Student: The target is an ImmA/IrrE family metallo-endopeptidase from Bacillaceae.

Target sequence: MIDGKVFRVGGVDYSVELVPDLNRLHQLWGQVTYQDTNIQIEKGLSPSRINNVLIHELTHAIFNEAGFMEQDEDVINRVAAVLHSVLRDNDFGFVRDKEDE

Starting binder: QALPPQDVHGYNPRTNIILNLVHLLRRGYSLENEDVREALEDFEEWSRQRAGGGELSEEEIRRFFREAGATEEDFQRFMEAFREWRAQQ

The two are predicted to dock like this:
Amino acid sequence: MIDGKVFRVGGVDYSVELVPDLNRLHQLWGQVTYQDTNIQIEKGLSPSRINNVLIHELTHAIFNEAGFMEQDEDVINRVAAVLHSVLRDNDFGFVRDKEDE
Amino acid sequence: QALPPQDVHGYNPRTNIILNLVHLLRRGYSLENEDVREALEDFEEWSRQRAGGGELSEEEIRRFFREAGATEEDFQRFMEAFREWRAQQ
Repeated sequence: MIDGKVFRVGGVDYSVELVPDLNRLHQLWGQVTYQDTNIQIEKGLSPSRINNVLIHELTHAIFNEAGFMEQDEDVINRVAAVLHSVLRDNDFGFVRDKEDE
Repeated sequence: QALPPQDVHGYNPRTNIILNLVHLLRRGYSLENEDVREALEDFEEWSRQRAGGGELSEEEIRRFFREAGATEEDFQRFMEAFREWRAQQ
């Protein structure tokens, strides 16, 4: 359940919302807007498809916060697909600081 | 010529599903790979909705691949995988 979640990307908080009619009106399943730091995803998609689209939009946000003002959709698509599998198949708990040390 | 600032990017299912499939298949992944199967499911659902509940013709699919920047070889590789996947459903 990602509706209303916030993802911090390079110190910038991106809000996520599931919206109706993004596909009907704009032929998109997802959209990131940098001025609003907002990600919209088509509400009626399956959970797995929503997750895929979320990672795709977060990849756009990562590139934006890294300073890539022009982005090639084929590059983003490829990076996002691999990033999704990296996140799904691995445990990254070790990168977070442990306060008991 | 100054380009306008990029303020927005998005996921267009026609282009992005096709590009994902092209890349996975170029990498040699097959129907045993979960990502390939998920992408084919996405393609089928998207294409069915686009066709009003029917099926897109092979020529329509070829056109969409070409419009996404894929090669004819990419399209043929996709069609082999898609037909095989459909036969298993």

Tutor: All structures and outcomes here are model predictions, untested by experiment.

Student: The first round changes binder Asp35 to Glu and Asp42 to Asn. Is predicted binding better, worse, or the same?

Tutor: Worse, so the start remains the running best. Both sit in the binder's second helix, where Asp35 has no stable contact and Asp42 forms a salt bridge with target Arg49. The variant cannot be placed reliably, leaving the cause unclear.

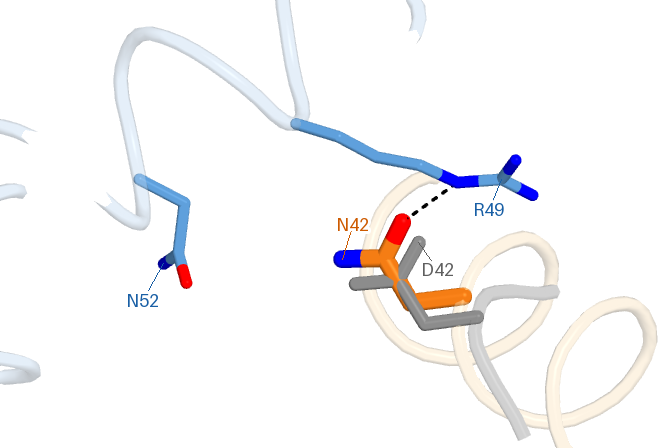
Binder Asp42 to Asn near target Arg49 and Asn52, with the old side chain gray, the new orange and target residues blue. Throughout, dashed lines are the polar contacts of just the one model drawn; the text counts only contacts that most of the models share.

Student: Do His9 to Glu, Tyr11 to Phe and Pro13 to Ile leave binding intact?

Tutor: No, they impair predicted binding. In the running best, the binder strand carrying His9 and Tyr11 pairs with the backbone of target Trp29, Gly30 and Val32, while first-helix Pro13 rests against target Leu28 and Trp29. No dependable pose emerges, and no single replacement can be blamed.

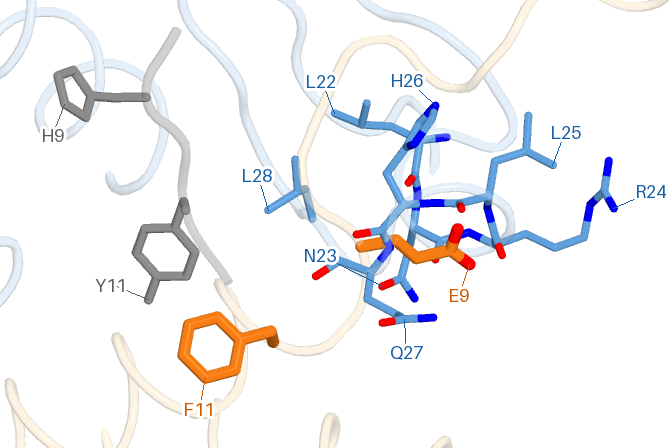
Binder Tyr11 to Phe and His9 to Glu, overlaid on the earlier pose, with target Leu22 through Leu28.

Student: Does Pro13 to Val alone leave binding unchanged?

Tutor: No, predicted binding goes down, and the pose is uncertain. Valine is also nonpolar, so proline's ring shape or backbone restraint may be what matters beside target Leu28 and Trp29.

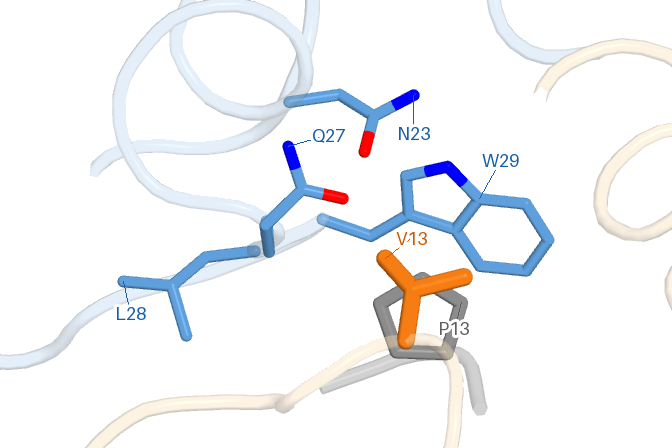
Binder Pro13 to Val near target Leu28 and Trp29.

Student: Is Asp42 to Ala better, worse, or the same as the running best?

Tutor: Far better in the prediction, and it becomes the running best. Alanine gives up the salt bridge but still lies against target Arg49, suggesting that a small nonpolar group suits this spot. Elsewhere, binder Glu34 and Glu38 gain salt bridges to target Arg88, and binder Arg26 no longer sits near the similarly charged target Arg78.

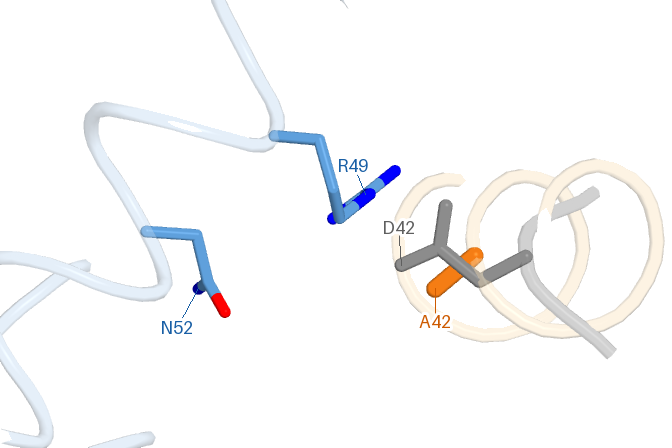
Binder Asp42 to Ala near target Arg49 and Asn52.

Student: Do Asp7 to Asn and Asn20 to Leu leave binding intact?

Tutor: Yes, and predicted binding improves, so both are kept. Loop residue Asn7 retains the backbone hydrogen bond to target Tyr34 and now also leans on it. In the first helix, Asn20 only grazes the target, whereas Leu20 fits against target Arg78 and Ala81. Added nonpolar contact may help, though the replacements' contributions cannot be separated.

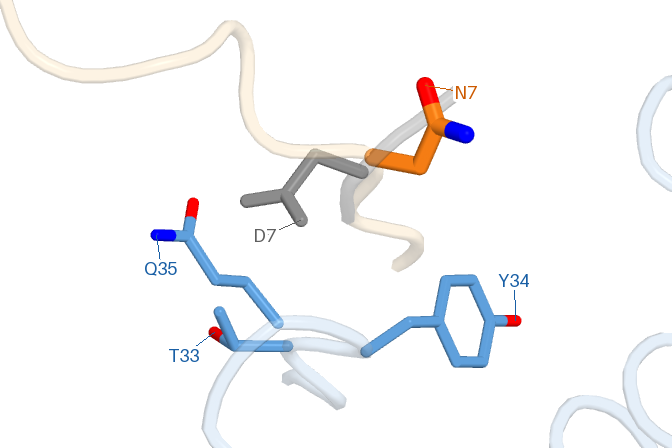
Binder Asp7 to Asn near target Thr33, Tyr34 and Gln35.

Student: Do His9 to Lys, Asn16 to Ile and Ala42 to Glu leave binding unchanged?

Tutor: No, predicted binding falls sharply, with no trustworthy pose. In the running best, His9 hydrogen-bonds to target Tyr34, and first-helix Asn16 to target Glu73. Isoleucine's side chain cannot make such bonds, but any of the three could be responsible.

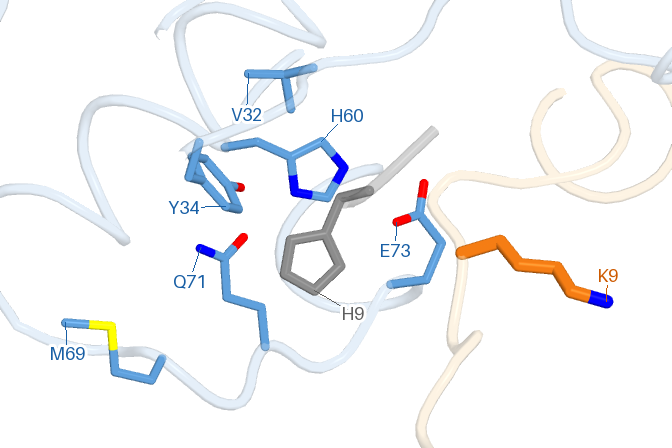
Binder His9 to Lys, overlaid on the earlier pose, near target Tyr34, His60 and Gln71.

Student: How do Leu19 to Arg, His23 to Trp and Trp46 to Phe compare with the running best?

Tutor: They are predicted to be better, and all three carry forward. In the first helix, Arg19 brushes target Asp74 where leucine has no lasting contact, and Trp23 lies against target Arg78 without histidine's hydrogen bond. Second-helix Phe46 preserves contact with target Trp29. A broad ring may suit arginine's flat charged group, but the credit belongs to the set.

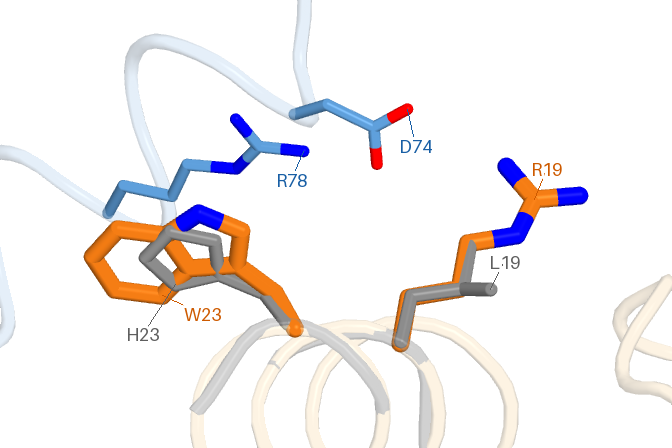
Binder His23 to Trp and Leu19 to Arg near target Asp74 and Arg78.

Student: Do Glu34 to Asp and Glu45 to Arg, in the second helix, leave binding intact?

Tutor: No, they impair modelled binding. Binder Glu45 forms a salt bridge with target Arg49 and hydrogen bonds with target Ser46; arginine loses these, touching target Trp29 and Leu45. That loss may outweigh any relief from Asp34 no longer sitting near the negative target Asp89.

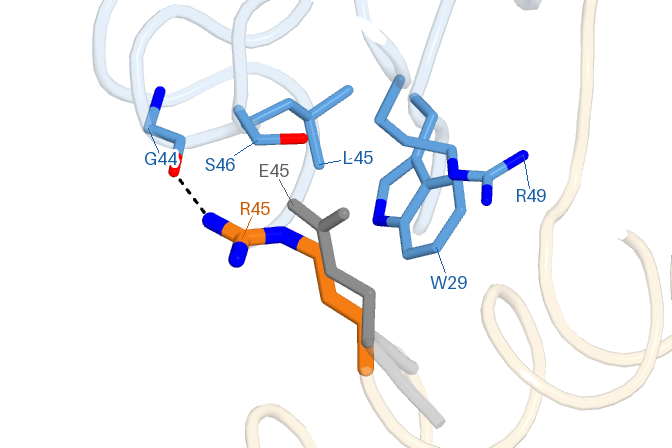
Binder Glu45 to Arg near target Trp29, Leu45, Ser46 and Arg49.

Student: Does Asp35 to Ser leave binding unchanged?

Tutor: Yes, essentially unchanged in the prediction, so Asp35 stays. Aspartate skims target Ala81, Val82 and Ser85, and serine skims just Ala81, so there seems little to lose.

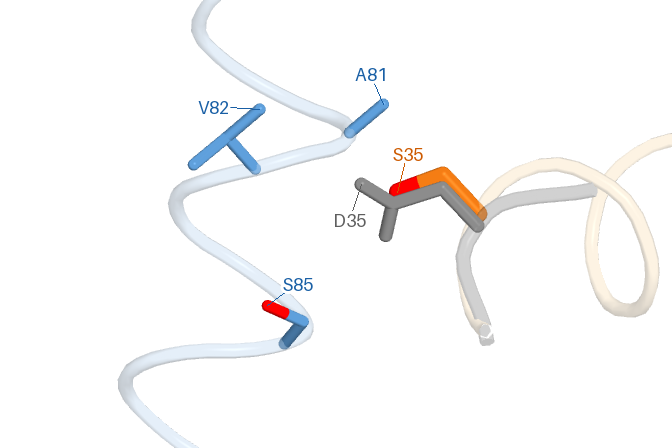
Binder Asp35 to Ser near target Ala81, Val82 and Ser85.

Student: Is Pro13 to Leu better, worse, or the same?

Tutor: Far worse by prediction. Proline's fit against target Leu28 and Trp29 gives way to an uncertain pose. A larger hydrophobic side chain apparently cannot stand in for the ring.

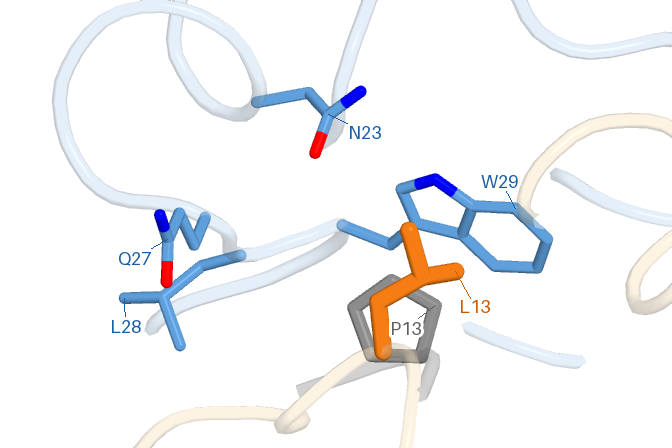
Binder Pro13 to Leu near target Leu28 and Trp29.

Student: Do Glu41 to Asp and Glu45 to Pro leave binding intact?

Tutor: No, they severely impair predicted binding. Binder position 41 goes from a glancing contact to a salt bridge with target Arg49, but Pro45 loses glutamate's contacts with target Trp29, Ser46 and Arg49. Lacking a backbone amide hydrogen, proline may also distort the second helix, where both sit.

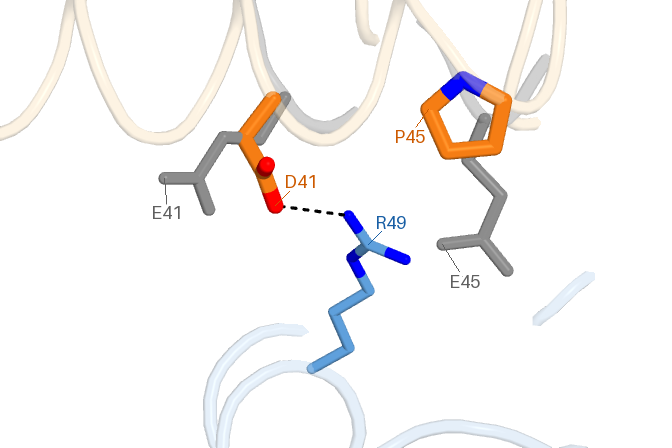
Binder Glu45 to Pro and Glu41 to Asp near target Arg49, with the old binder overlaid on the new pose.

Student: Do Pro5 to Val and Pro13 to Ile leave binding unchanged?

Tutor: No, computed binding drops steeply. Loop residue Val5 gains a contact with target Met69, and Ile13 adds target Asn23 and Gln27 to proline's partners, while binder Leu20 loses target Asn77. These contacts do not explain so large a drop; lost backbone rigidity might.

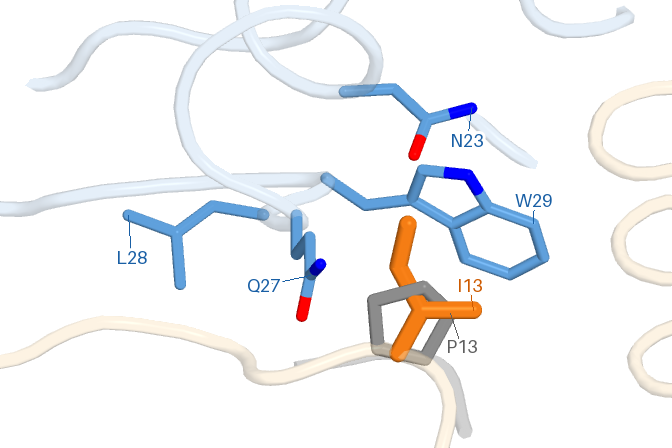
Binder Pro13 to Ile near target Asn23, Gln27, Leu28 and Trp29.

Student: Is Pro13 to Thr better, worse, or the same?

Tutor: Far worse in the model. Threonine keeps the contacts with target Leu28 and Trp29 and adds hydrogen bonds to target Asn23 and the Gln27 backbone. Extra contacts do not compensate, which again points toward proline's geometry.

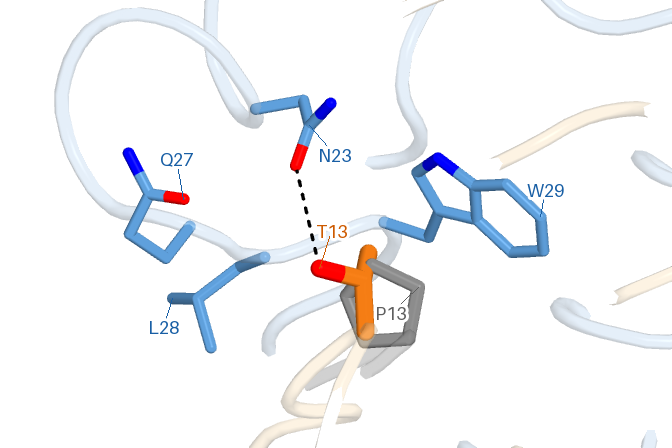
Binder Pro13 to Thr near target Asn23, Gln27, Leu28 and Trp29.

Student: Do Val8 to Gln, Asn12 to Tyr and Asn16 to Ser leave binding intact?

Tutor: No, predicted binding suffers greatly. On the strand, Gln8 loosens valine's contact with target Thr33, while loop residue Tyr12 firms up a faint contact with target Leu28. Ser16 keeps only the backbone hydrogen bond to target Asn77, losing the side-chain bonds to Glu73 and Asn77. Serine may be too short, though its effect is not isolated.

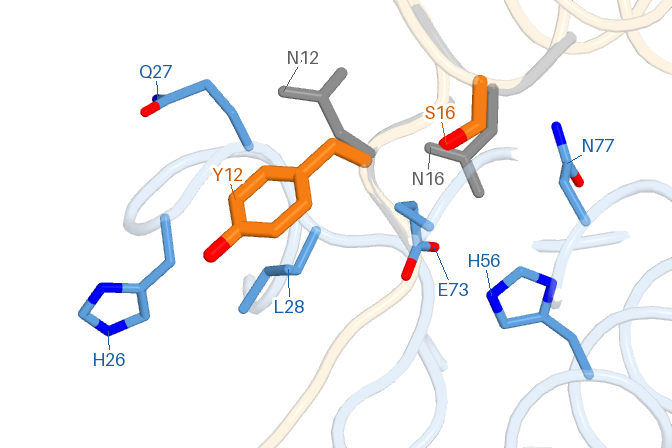
Binder Asn16 to Ser and Asn12 to Tyr near target Leu28, Glu73 and Asn77.

Student: Do Tyr11 to Phe, Pro13 to Ile and Gln49 to Arg leave binding unchanged?

Tutor: No, expected binding goes far down. Phe11 keeps the strand pairing but loses target Val53. Binder position 49, in the second helix, trades target Trp29 for target Glu42, Gly44 and Leu45. Ile13 gains contacts, yet earlier rounds make losing proline a plausible culprit.

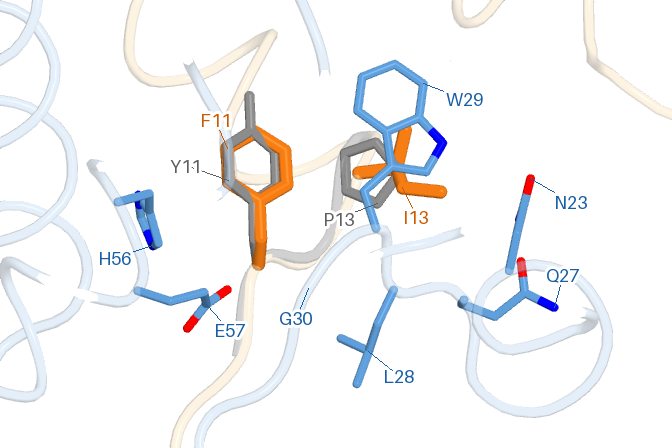
Binder Tyr11 to Phe and Pro13 to Ile near target Gln27, Trp29 and His56.

Student: Is the variant with Leu20 to Val, Asp35 to Asn and Glu38 to Ser better, worse, or the same?

Tutor: Worse, by prediction. The shorter Val20 reaches target Asn77 but no longer Arg78 or Ala81, and second-helix Ser38 loses glutamate's salt bridges to target Arg49 and Arg88. Either could matter, while binder Asn35 remains peripheral.

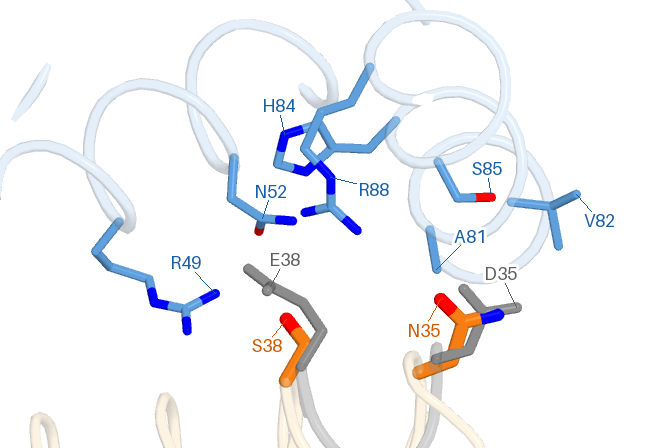
Binder Glu38 to Ser and Asp35 to Asn near target Arg49, Ala81 and Arg88.

Student: Do His9 to Lys, Glu34 to Asp and Ala42 to Asn leave binding intact?

Tutor: No, they weaken predicted binding. Lys9 loses the hydrogen bond to target Tyr34, and Asp34 stays near target Asp89. Asn42 adds hydrogen bonds to target Arg49 and Asn52, but binder Glu45 loses its salt bridge to that arginine, perhaps disturbed by its larger neighbor.

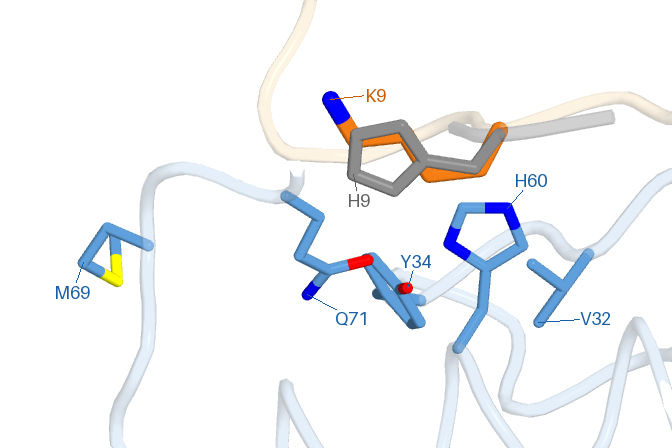
Binder His9 to Lys near target Val32, Tyr34, His60 and Gln71.

Student: Do Arg19 to Leu and Phe46 to Met leave binding unchanged?

Tutor: No, modelled binding goes down. Leu19 grazes target Asn77 instead of Asp74, Met46 still meets target Trp29, and binder Leu20 loses target Arg78. Giving up an aromatic partner for that tryptophan, or a positive charge near the aspartate, may be the cost.

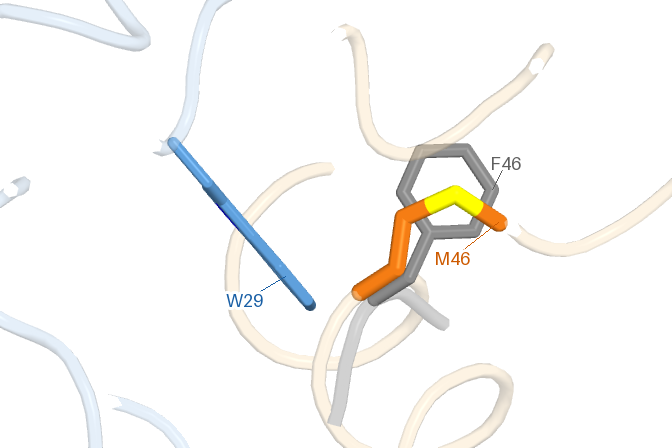
Binder Phe46 to Met beside target Trp29.

Student: Which design is best overall?

Tutor: The one carrying Asp7 to Asn, Leu19 to Arg, Asn20 to Leu, His23 to Trp, Asp42 to Ala and Trp46 to Phe, predicted to bind far better than the start.

Its sequence: QALPPQNVHGYNPRTNIIRLLVWLLRRGYSLENEDVREALEAFEEFSRQRAGGGELSEEEIRRFFREAGATEEDFQRFMEAFREWRAQQ

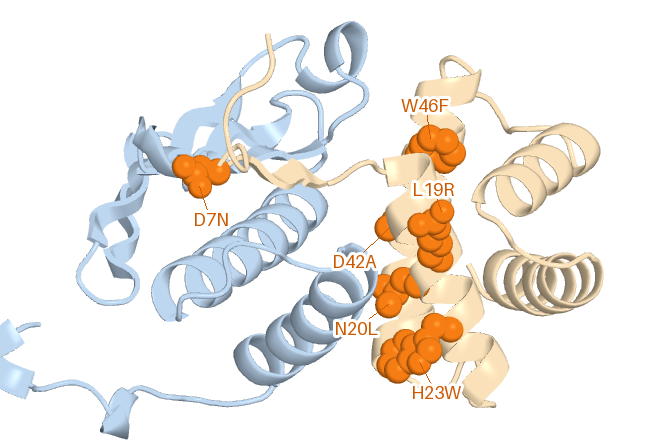
The final complex, with the target pale blue, the binder pale orange and side chains that differ from the start as orange spheres.

Student: What does this target want from a binder?

Tutor: The predictions favor a binder strand paired with the target's, with His9 against target Tyr34 and Tyr11 against target Trp29, Val53 and His56, followed by proline at 13. Along the first helix, they favor polar Asn16 bonding to target Glu73 and Asn77, and bulky Leu20 and Trp23 against target Arg78. In the second helix, they favor acidic Glu38 and Glu45 around target Arg49, small Ala42 between them, and aromatic Phe46 against target Trp29.

The preferences for Pro13 and Ala42 rest on single replacements; the others are inferred from combinations. The predictions argue against replacing binder Pro13, putting arginine or proline at 45, or assuming that more contacts make a better design.